The target, a peptidase from Dictyobacter: MERMRIFSKRVVNPLVMRFAGSAHSPFAVVRHVGRRSGRTYATPLLLVPVADGFVIELTYGFAVDWYRNVVAAGHCTILWHGRAYECDAFEVVDPGTGLRTFPAILRFPLRMLGARDFVKMKMQ

The starting design, a 94-residue minibinder: MKQEFYKLLFFTVDLMKLRAFFALQEKGIELTEEQLGDLNYKIELMAVSIAHQYFKAKGITVPGMEPEKFAKMTPEELNEKFEEMKKEYLESQQ

Predicted starting complex, target first:
Amino acid sequence: MERMRIFSKRVVNPLVMRFAGSAHSPFAVVRHVGRRSGRTYATPLLLVPVADGFVIELTYGFAVDWYRNVVAAGHCTILWHGRAYECDAFEVVDPGTGLRTFPAILRFPLRMLGARDFVKMKMQ
Amino acid sequence: MKQEFYKLLFFTVDLMKLRAFFALQEKGIELTEEQLGDLNYKIELMAVSIAHQYFKAKGITVPGMEPEKFAKMTPEELNEKFEEMKKEYLESQQ
Repeated sequence: MERMRIFSKRVVNPLVMRFAGSAHSPFAVVRHVGRRSGRTYATPLLLVPVADGFVIELTYGFAVDWYRNVVAAGHCTILWHGRAYECDAFEVVDPGTGLRTFPAILRFPLRMLGARDFVKMKMQ
Repeated sequence: MKQEFYKLLFFTVDLMKLRAFFALQEKGIELTEEQLGDLNYKIELMAVSIAHQYFKAKGITVPGMEPEKFAKMTPEELNEKFEEMKKEYLESQQ
């Protein structure tokens, strides 16, 4: 089992614990398989549930390893509020539509911090 | 108003931490424990400022949430204050 570094403990642990303990937190974890390594990784991400899946904000854009891994695999596992969801059917969502899926009060910091890249995935 | 301020505050902290995580990972940068503490301090102060700015722009005053009060705290005092506020917020959600 790979242990997180000190930074990951301070950043990842609070995000994971918040999702486990808060019914209203939009933060989750994606489990994905490395394209090159074949290993399973867990990456924190920001999402909002929708009728048939999730809308996810791609904090570092579409070139991040987790997104490329799930696209290559055609599926992933989302950990959300203590439950696991198998997801697929990844579709890019325009910034306006993506932002509007989030609660209105949360759109302010999202815009301030440059949120622009969104993807939708479907629950299987 | 205080619960909405906390909602915005903690979301902003978490959003900034997530962005910092990806930026550091992308560059292969590992911070010392001291540097992580300093980063956390700056994130908390900036998140208070952002949340305050939102409510100020709407003409709403949230008592006790003025950025200058937080800026006077040491990193340890600020972290303790944030943990206290987060506990209060999470208890109100349960």

The site combined a hydrophobic helical stretch of the target (I105 to L113), strand residues F27, T43 to L46 and E57, and a neighbouring patch containing T59, Y60 and W66. The binder's first helix lay across these surfaces, while its second touched target F108 and P109 and its fourth approached target R18.

All structures and binding outcomes described here were computed, and none was measured. Each candidate was made from the best design so far, called the reference, and compared with it.

## Candidate 1: position 86

K86→E, in the binder's fourth helix, was expected to make little difference to binding. The lysine had placed a positive charge near target R18, and glutamate turned that unfavourable pairing into a salt bridge. Solvent-exposed ion pairs often yield little because water competes for both charges, which may have applied here. The starting design remained the reference.

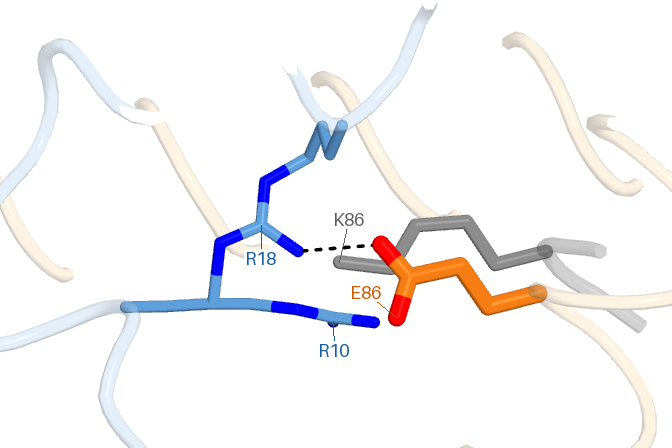
K86→E near target R10 and R18, with the old side chain in gray, the new one in orange and target residues in blue. These views use one predicted model apiece and draw its polar contacts as dashes; the description keeps to bonds found in a majority of the models.

## Candidate 2: position 19

R19→L, in the first helix, was expected to hurt badly. The arginine had formed a salt bridge with target E57, lain against T59 and L113, and hydrogen-bonded to the L113 backbone. Leucine has neither the reach nor the polar tip for that combination. The candidate could not be placed reliably on the target, so the importance of each interaction remained unclear, and R19 was kept.

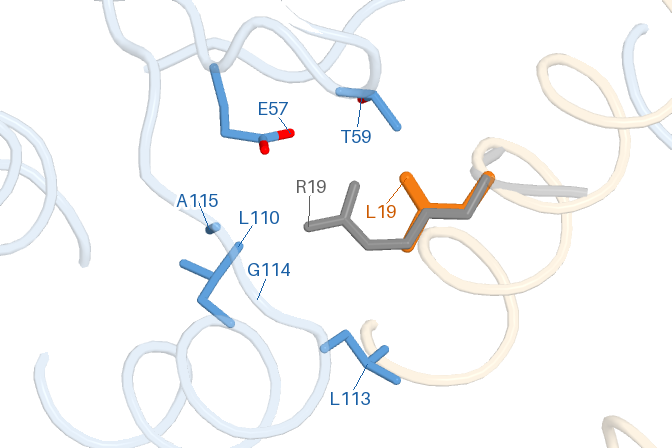
R19→L laid onto the earlier design's pose, with target E57, T59 and L113.

## Candidate 3: position 7

The substitution K7→Y was expected to help. Near the start of the first helix, lysine had touched only target I105, whereas tyrosine also reached L106. A broad ring probably covered this hydrophobic surface better than a flexible, charged chain. Although binder D14 lost its salt bridge with target R18, the candidate became the reference.

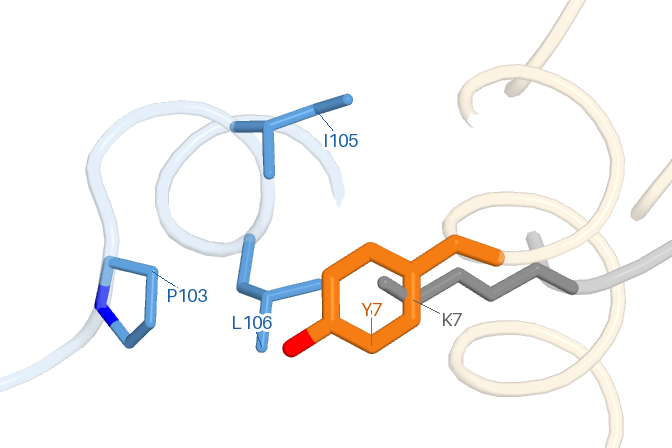
K7→Y beside target P103, I105 and L106.

## Candidate 4: position 18

With L18→V came a large expected loss in binding. From the middle of the first helix, leucine had contacted target F27, P44, L45 and T59, but valine retained only F27. Binder A23 and E26 also lost touch with target Y60. The shorter side chain apparently could not span this part of the site, and leucine stayed.

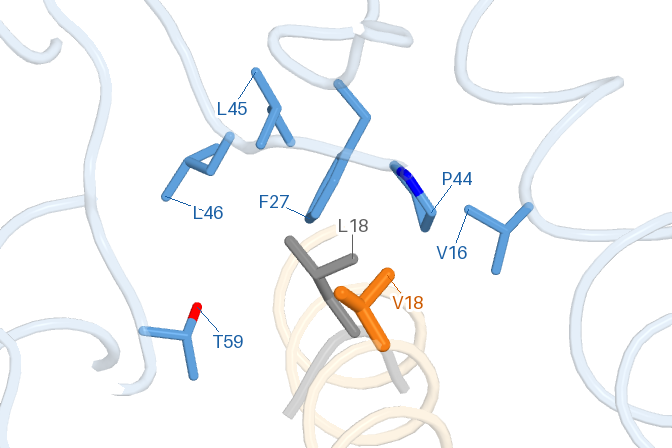
L18→V among target F27, P44, L45 and T59.

## Candidate 5: positions 7 and 11

Together, Y7→H and F11→M were expected to hurt severely. Histidine kept target I105 but lost L106. Binder F11 had nestled among target P26, F27, L46, L106, P109 and L110, whereas methionine met F19 and I105 in a shifted pose. Losing a well-enclosed ring was a plausible cause, but the effects of the two substitutions could not be separated. Neither was retained.

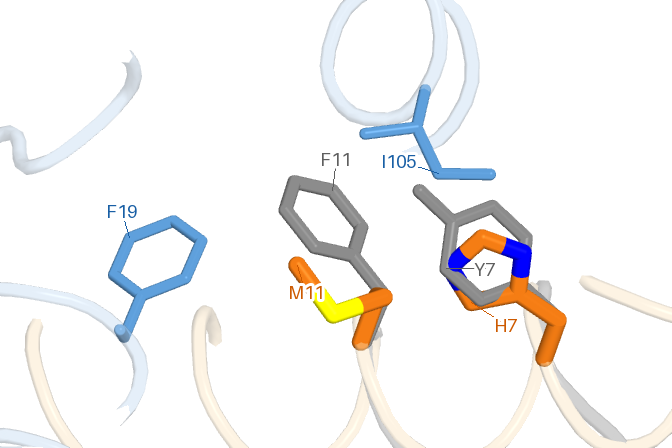
F11→M and Y7→H near target F19 and I105, with the old binder laid onto the new pose.

## Candidate 6: position 15

L15→I was expected to hurt. Isoleucine preserved this first-helix position's contacts with target L110 and L113 and even added L46, so the contacts did not explain the result. Branching close to the backbone may have suited the helix or the available space less well. The reference kept leucine.

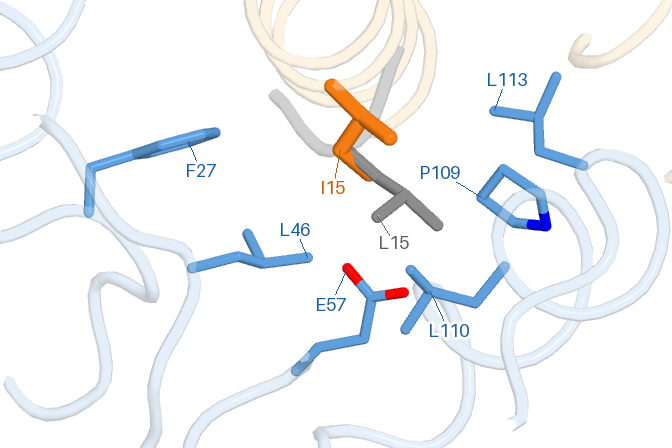
L15→I near target L46, L110 and L113.

## Candidate 7: position 22

Binding was expected to benefit from F22→Y. Late in the first helix, phenylalanine had rested against target T43, T59, Y60 and W66. Tyrosine preserved that packing, added V64, and hydrogen-bonded to W66 and the backbone of P44. Its hydroxyl seemed to find polar partners without sacrificing the fit of the ring. This candidate became the reference.

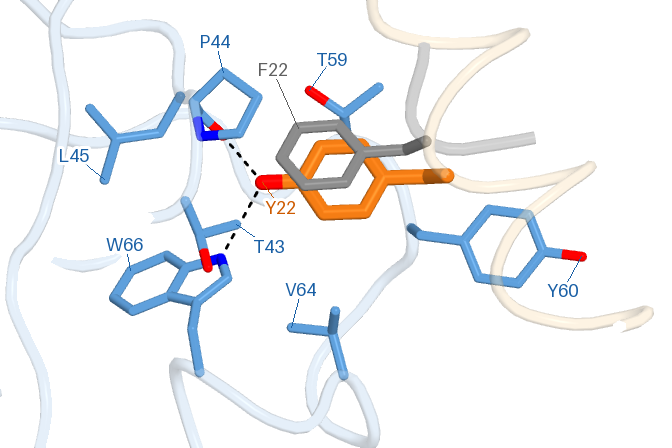
F22→Y among target T43, P44, T59, Y60, V64 and W66.

## Candidate 8: position 22

Enlarging the same ring through Y22→W was expected to hurt. Tryptophan still touched target T43, Y60 and W66, but gave up T59, V64 and the hydrogen bonds. Binder L18 also lost target T59. The pocket appeared to need a particular ring shape and well-placed polarity more than extra bulk, and Y22 was retained.

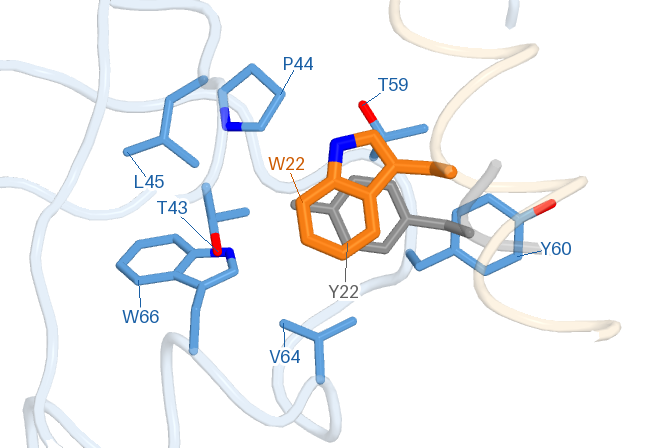
Y22→W with target T43, P44, T59, Y60, V64 and W66.

## Candidate 9: position 21

F21→L left expected binding essentially unchanged. In the reference, this first-helix phenylalanine had touched target F7, V11 and P44, while leucine touched V12 instead. That such different packing made so little difference suggested a loosely constrained position. The substitution was not carried forward.

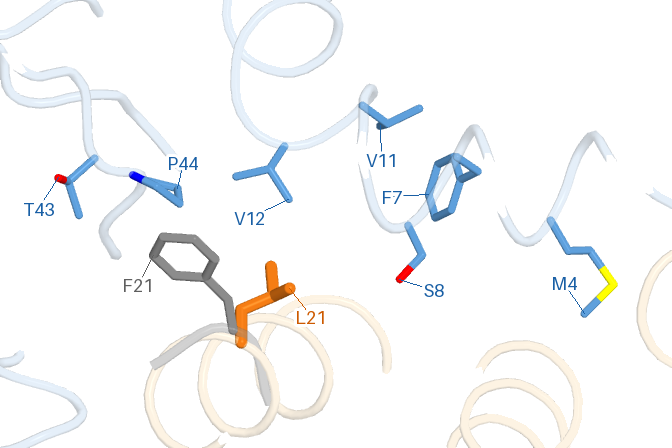
F21→L near target F7, V11, V12 and P44.

## Candidate 10: positions 40 and 86

The pair N40→K and K86→F was expected to help. Position 40, in the second helix, made no persistent target contact before or after. K86 had none in this reference either, but phenylalanine packed against target R18 and F19. Binder Y7 and F11 also gained target F19, although Y7 lost I105. An aromatic cluster around F19 offered a plausible explanation, but neither substitution was tested alone. Both entered the new reference.

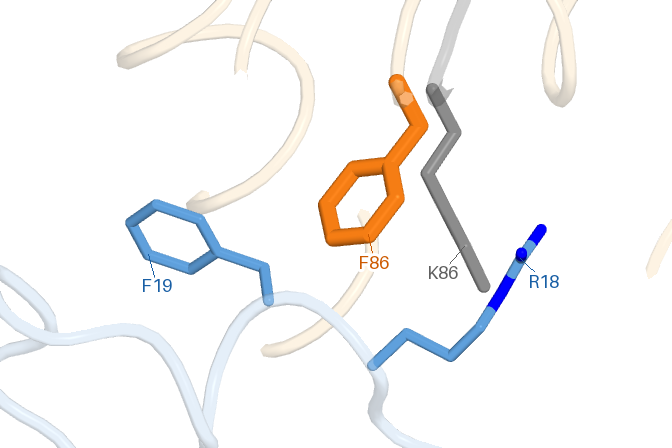
K86→F beside target R18 and F19.

## Candidate 11: position 18

L18→A was expected to hurt greatly. Leucine had by now been in contact with target M17, F27, P44, L45 and T59, of which alanine kept only M17. Nearby, binder Y22 lost both its packing and its hydrogen bond with target W66. As with valine, shortening this side chain seemed to loosen its neighbours too. The reference was unchanged.

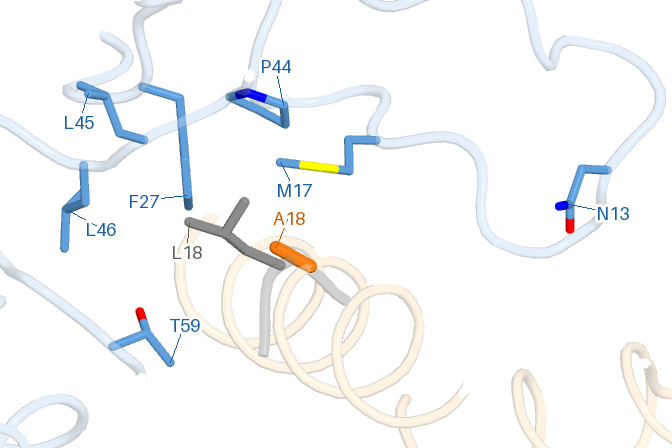
L18→A among target M17, F27, P44, L45 and T59.

## Candidate 12: position 21

F21→W was expected neither to help nor to hurt appreciably. Phenylalanine had met target V12, N13 and P44 in this reference, whereas tryptophan lay against T43 and P44. The position had now tolerated a smaller and a larger hydrophobic residue, consistent with an accommodating edge of the site. F21 stayed.

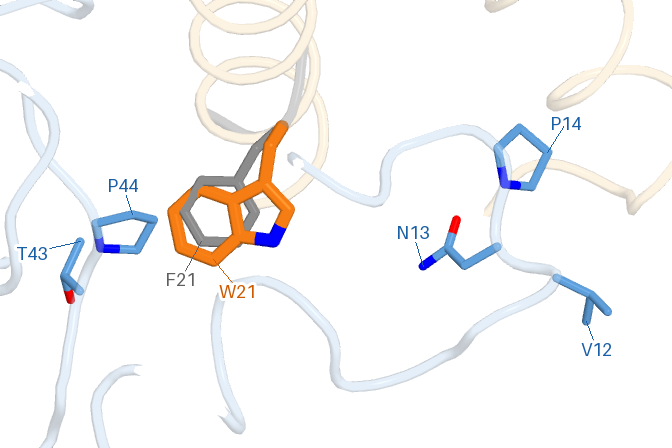
F21→W near target V12, N13, T43 and P44.

## Candidate 13: position 50

Little change in binding was expected from I50→V, in the second helix. Valine touched target F108 and P109 just as isoleucine had, suggesting that the extra carbon was dispensable. New contacts from binder Y7 to target I105 and from binder L15 to target P109 brought no clear advantage, and isoleucine remained.

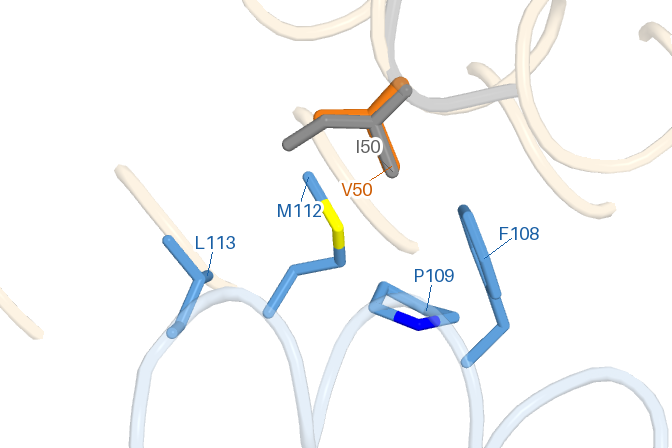
I50→V against target F108 and P109.

## Candidate 14: positions 12 and 86

T12→V combined with F86→Y was expected to hurt. In the first helix, valine touched target P109 as threonine had. Tyrosine at 86 kept target R18 and hydrogen-bonded to its backbone, but lost F19, while binder Y7 lost a hydrogen bond to the backbone of target H24. Disturbing the aromatic cluster may have outweighed the new bond, though a cost from valine could not be excluded. Both were discarded.

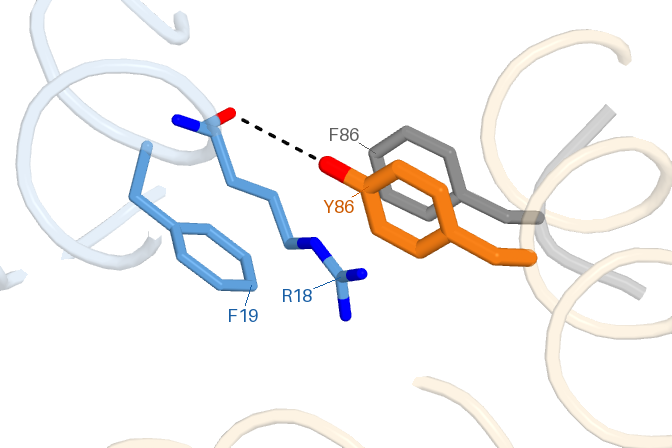
F86→Y beside target R18 and F19.

## Candidate 15: position 4

E4→Q had no notable expected effect. At the beginning of the first helix, either side chain only grazed target I105, so removing the charge probably mattered little. Binder Y7 and Q93 lost their hydrogen bonds to target H24 without an evident penalty. The reference kept glutamate.

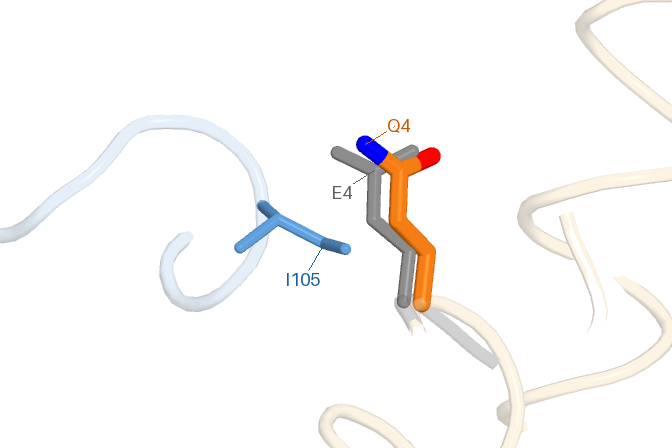
E4→Q near target I105.

## Candidate 16: positions 14 and 18

Introducing D14→P with L18→M was expected to hurt heavily. The aspartate had touched target M17, F19 and F27 and hydrogen-bonded to the backbone of F19 and A20. Proline only packed against target V16 and F27, methionine retained just F27 and L45, and the pose shifted. Proline tends to disrupt a helix, and methionine fills space differently from leucine, so either or both could have been responsible. Neither was kept.

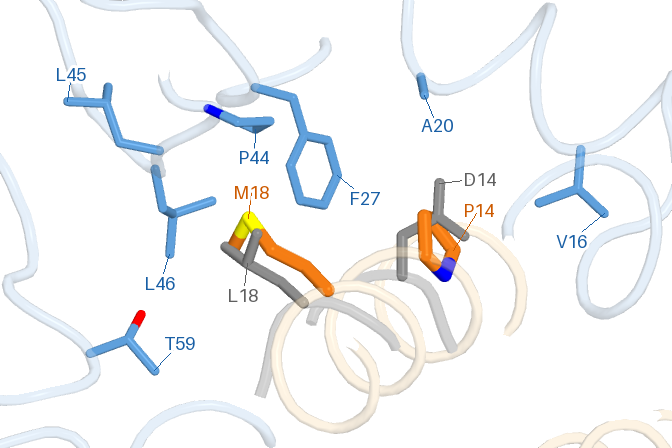
L18→M and D14→P with target V16, A20, F27, P44 and L45.

## Candidate 17: position 23

After A23→G, expected binding stayed about the same. Both residues, late in the first helix, made only glancing contact with target Y60. The alanine methyl group apparently contributed little to the interface, but its removal offered no gain, so it stayed.

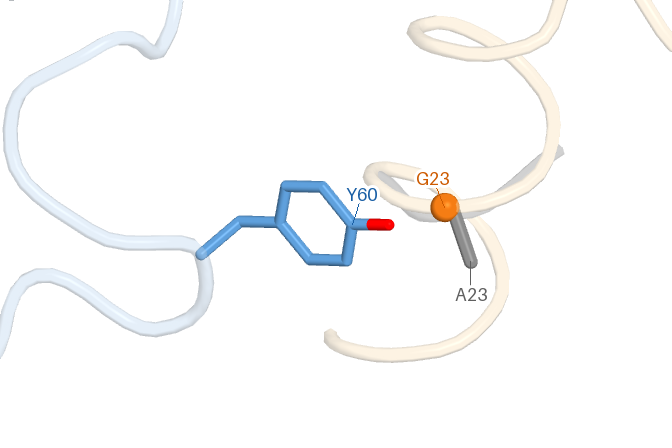
A23→G near target Y60.

## Candidate 18: positions 21 and 22

F21→L and Y22→K were jointly expected to hurt. Leucine exchanged target V12, N13 and P44 for L15. Lysine hydrogen-bonded to the target P44 backbone and touched P44 and Y60, but lost T43, T59, V64 and W66. Because F21→L alone had been neutral in an earlier reference, removal of the tyrosine ring was the likelier cause. The pair was not adopted.

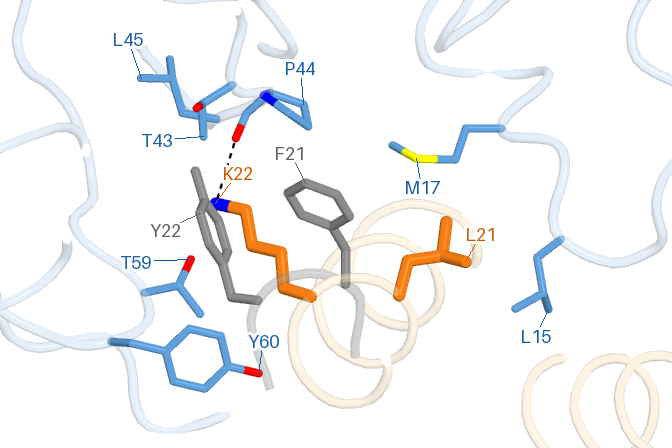
Y22→K and F21→L with target L15, T43, P44, T59 and Y60.

## The resulting design

The best design was candidate 10, carrying K7→Y, F22→Y, N40→K and K86→F. It was expected to bind far better than the starting design, and its interface was predicted with confidence.

Its sequence: MKQEFYYLLFFTVDLMKLRAFYALQEKGIELTEEQLGDLKYKIELMAVSIAHQYFKAKGITVPGMEPEKFAKMTPEELNEKFEEMFKEYLESQQ

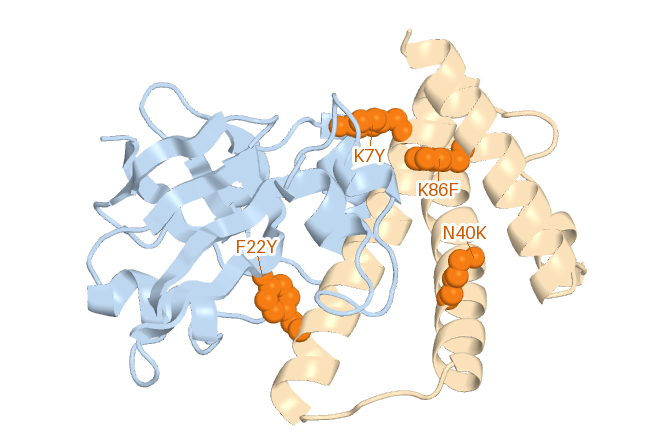
The whole final complex, with the target in pale blue, the binder in pale orange and side chains that differ from the start as orange spheres.

## What the predictions favored

The predictions favored an interface carried by the binder's first helix. They preferred leucine at 18, reaching target F27, P44 and L45, and arginine at 19, beside target T59 and L113. Position 22 did best with tyrosine, which combined ring packing with hydrogen bonds to target P44 and W66. Tyrosine also suited position 7, near target L106, and leucine suited position 15, against target L110 and L113.

Evidence from paired substitutions was less direct. It supported keeping binder F11 in its hydrophobic pocket, D14 beside the target backbone at F19 and A20, and F86 against target R18 and F19. Any contribution from binder K40 remained unresolved.

Binder positions 4, 21, 23 and 50 tolerated the single substitutions tried, and a salt bridge from position 86 brought no expected gain. The changes to avoid were shortening binder L18, putting leucine at 19 or isoleucine at 15, and replacing Y22 with tryptophan or, probably, lysine. Proline within the first helix also warranted caution. Overall, the predictions favored closely fitting hydrophobic side chains, with polar groups placed where they added hydrogen bonds without giving up packing.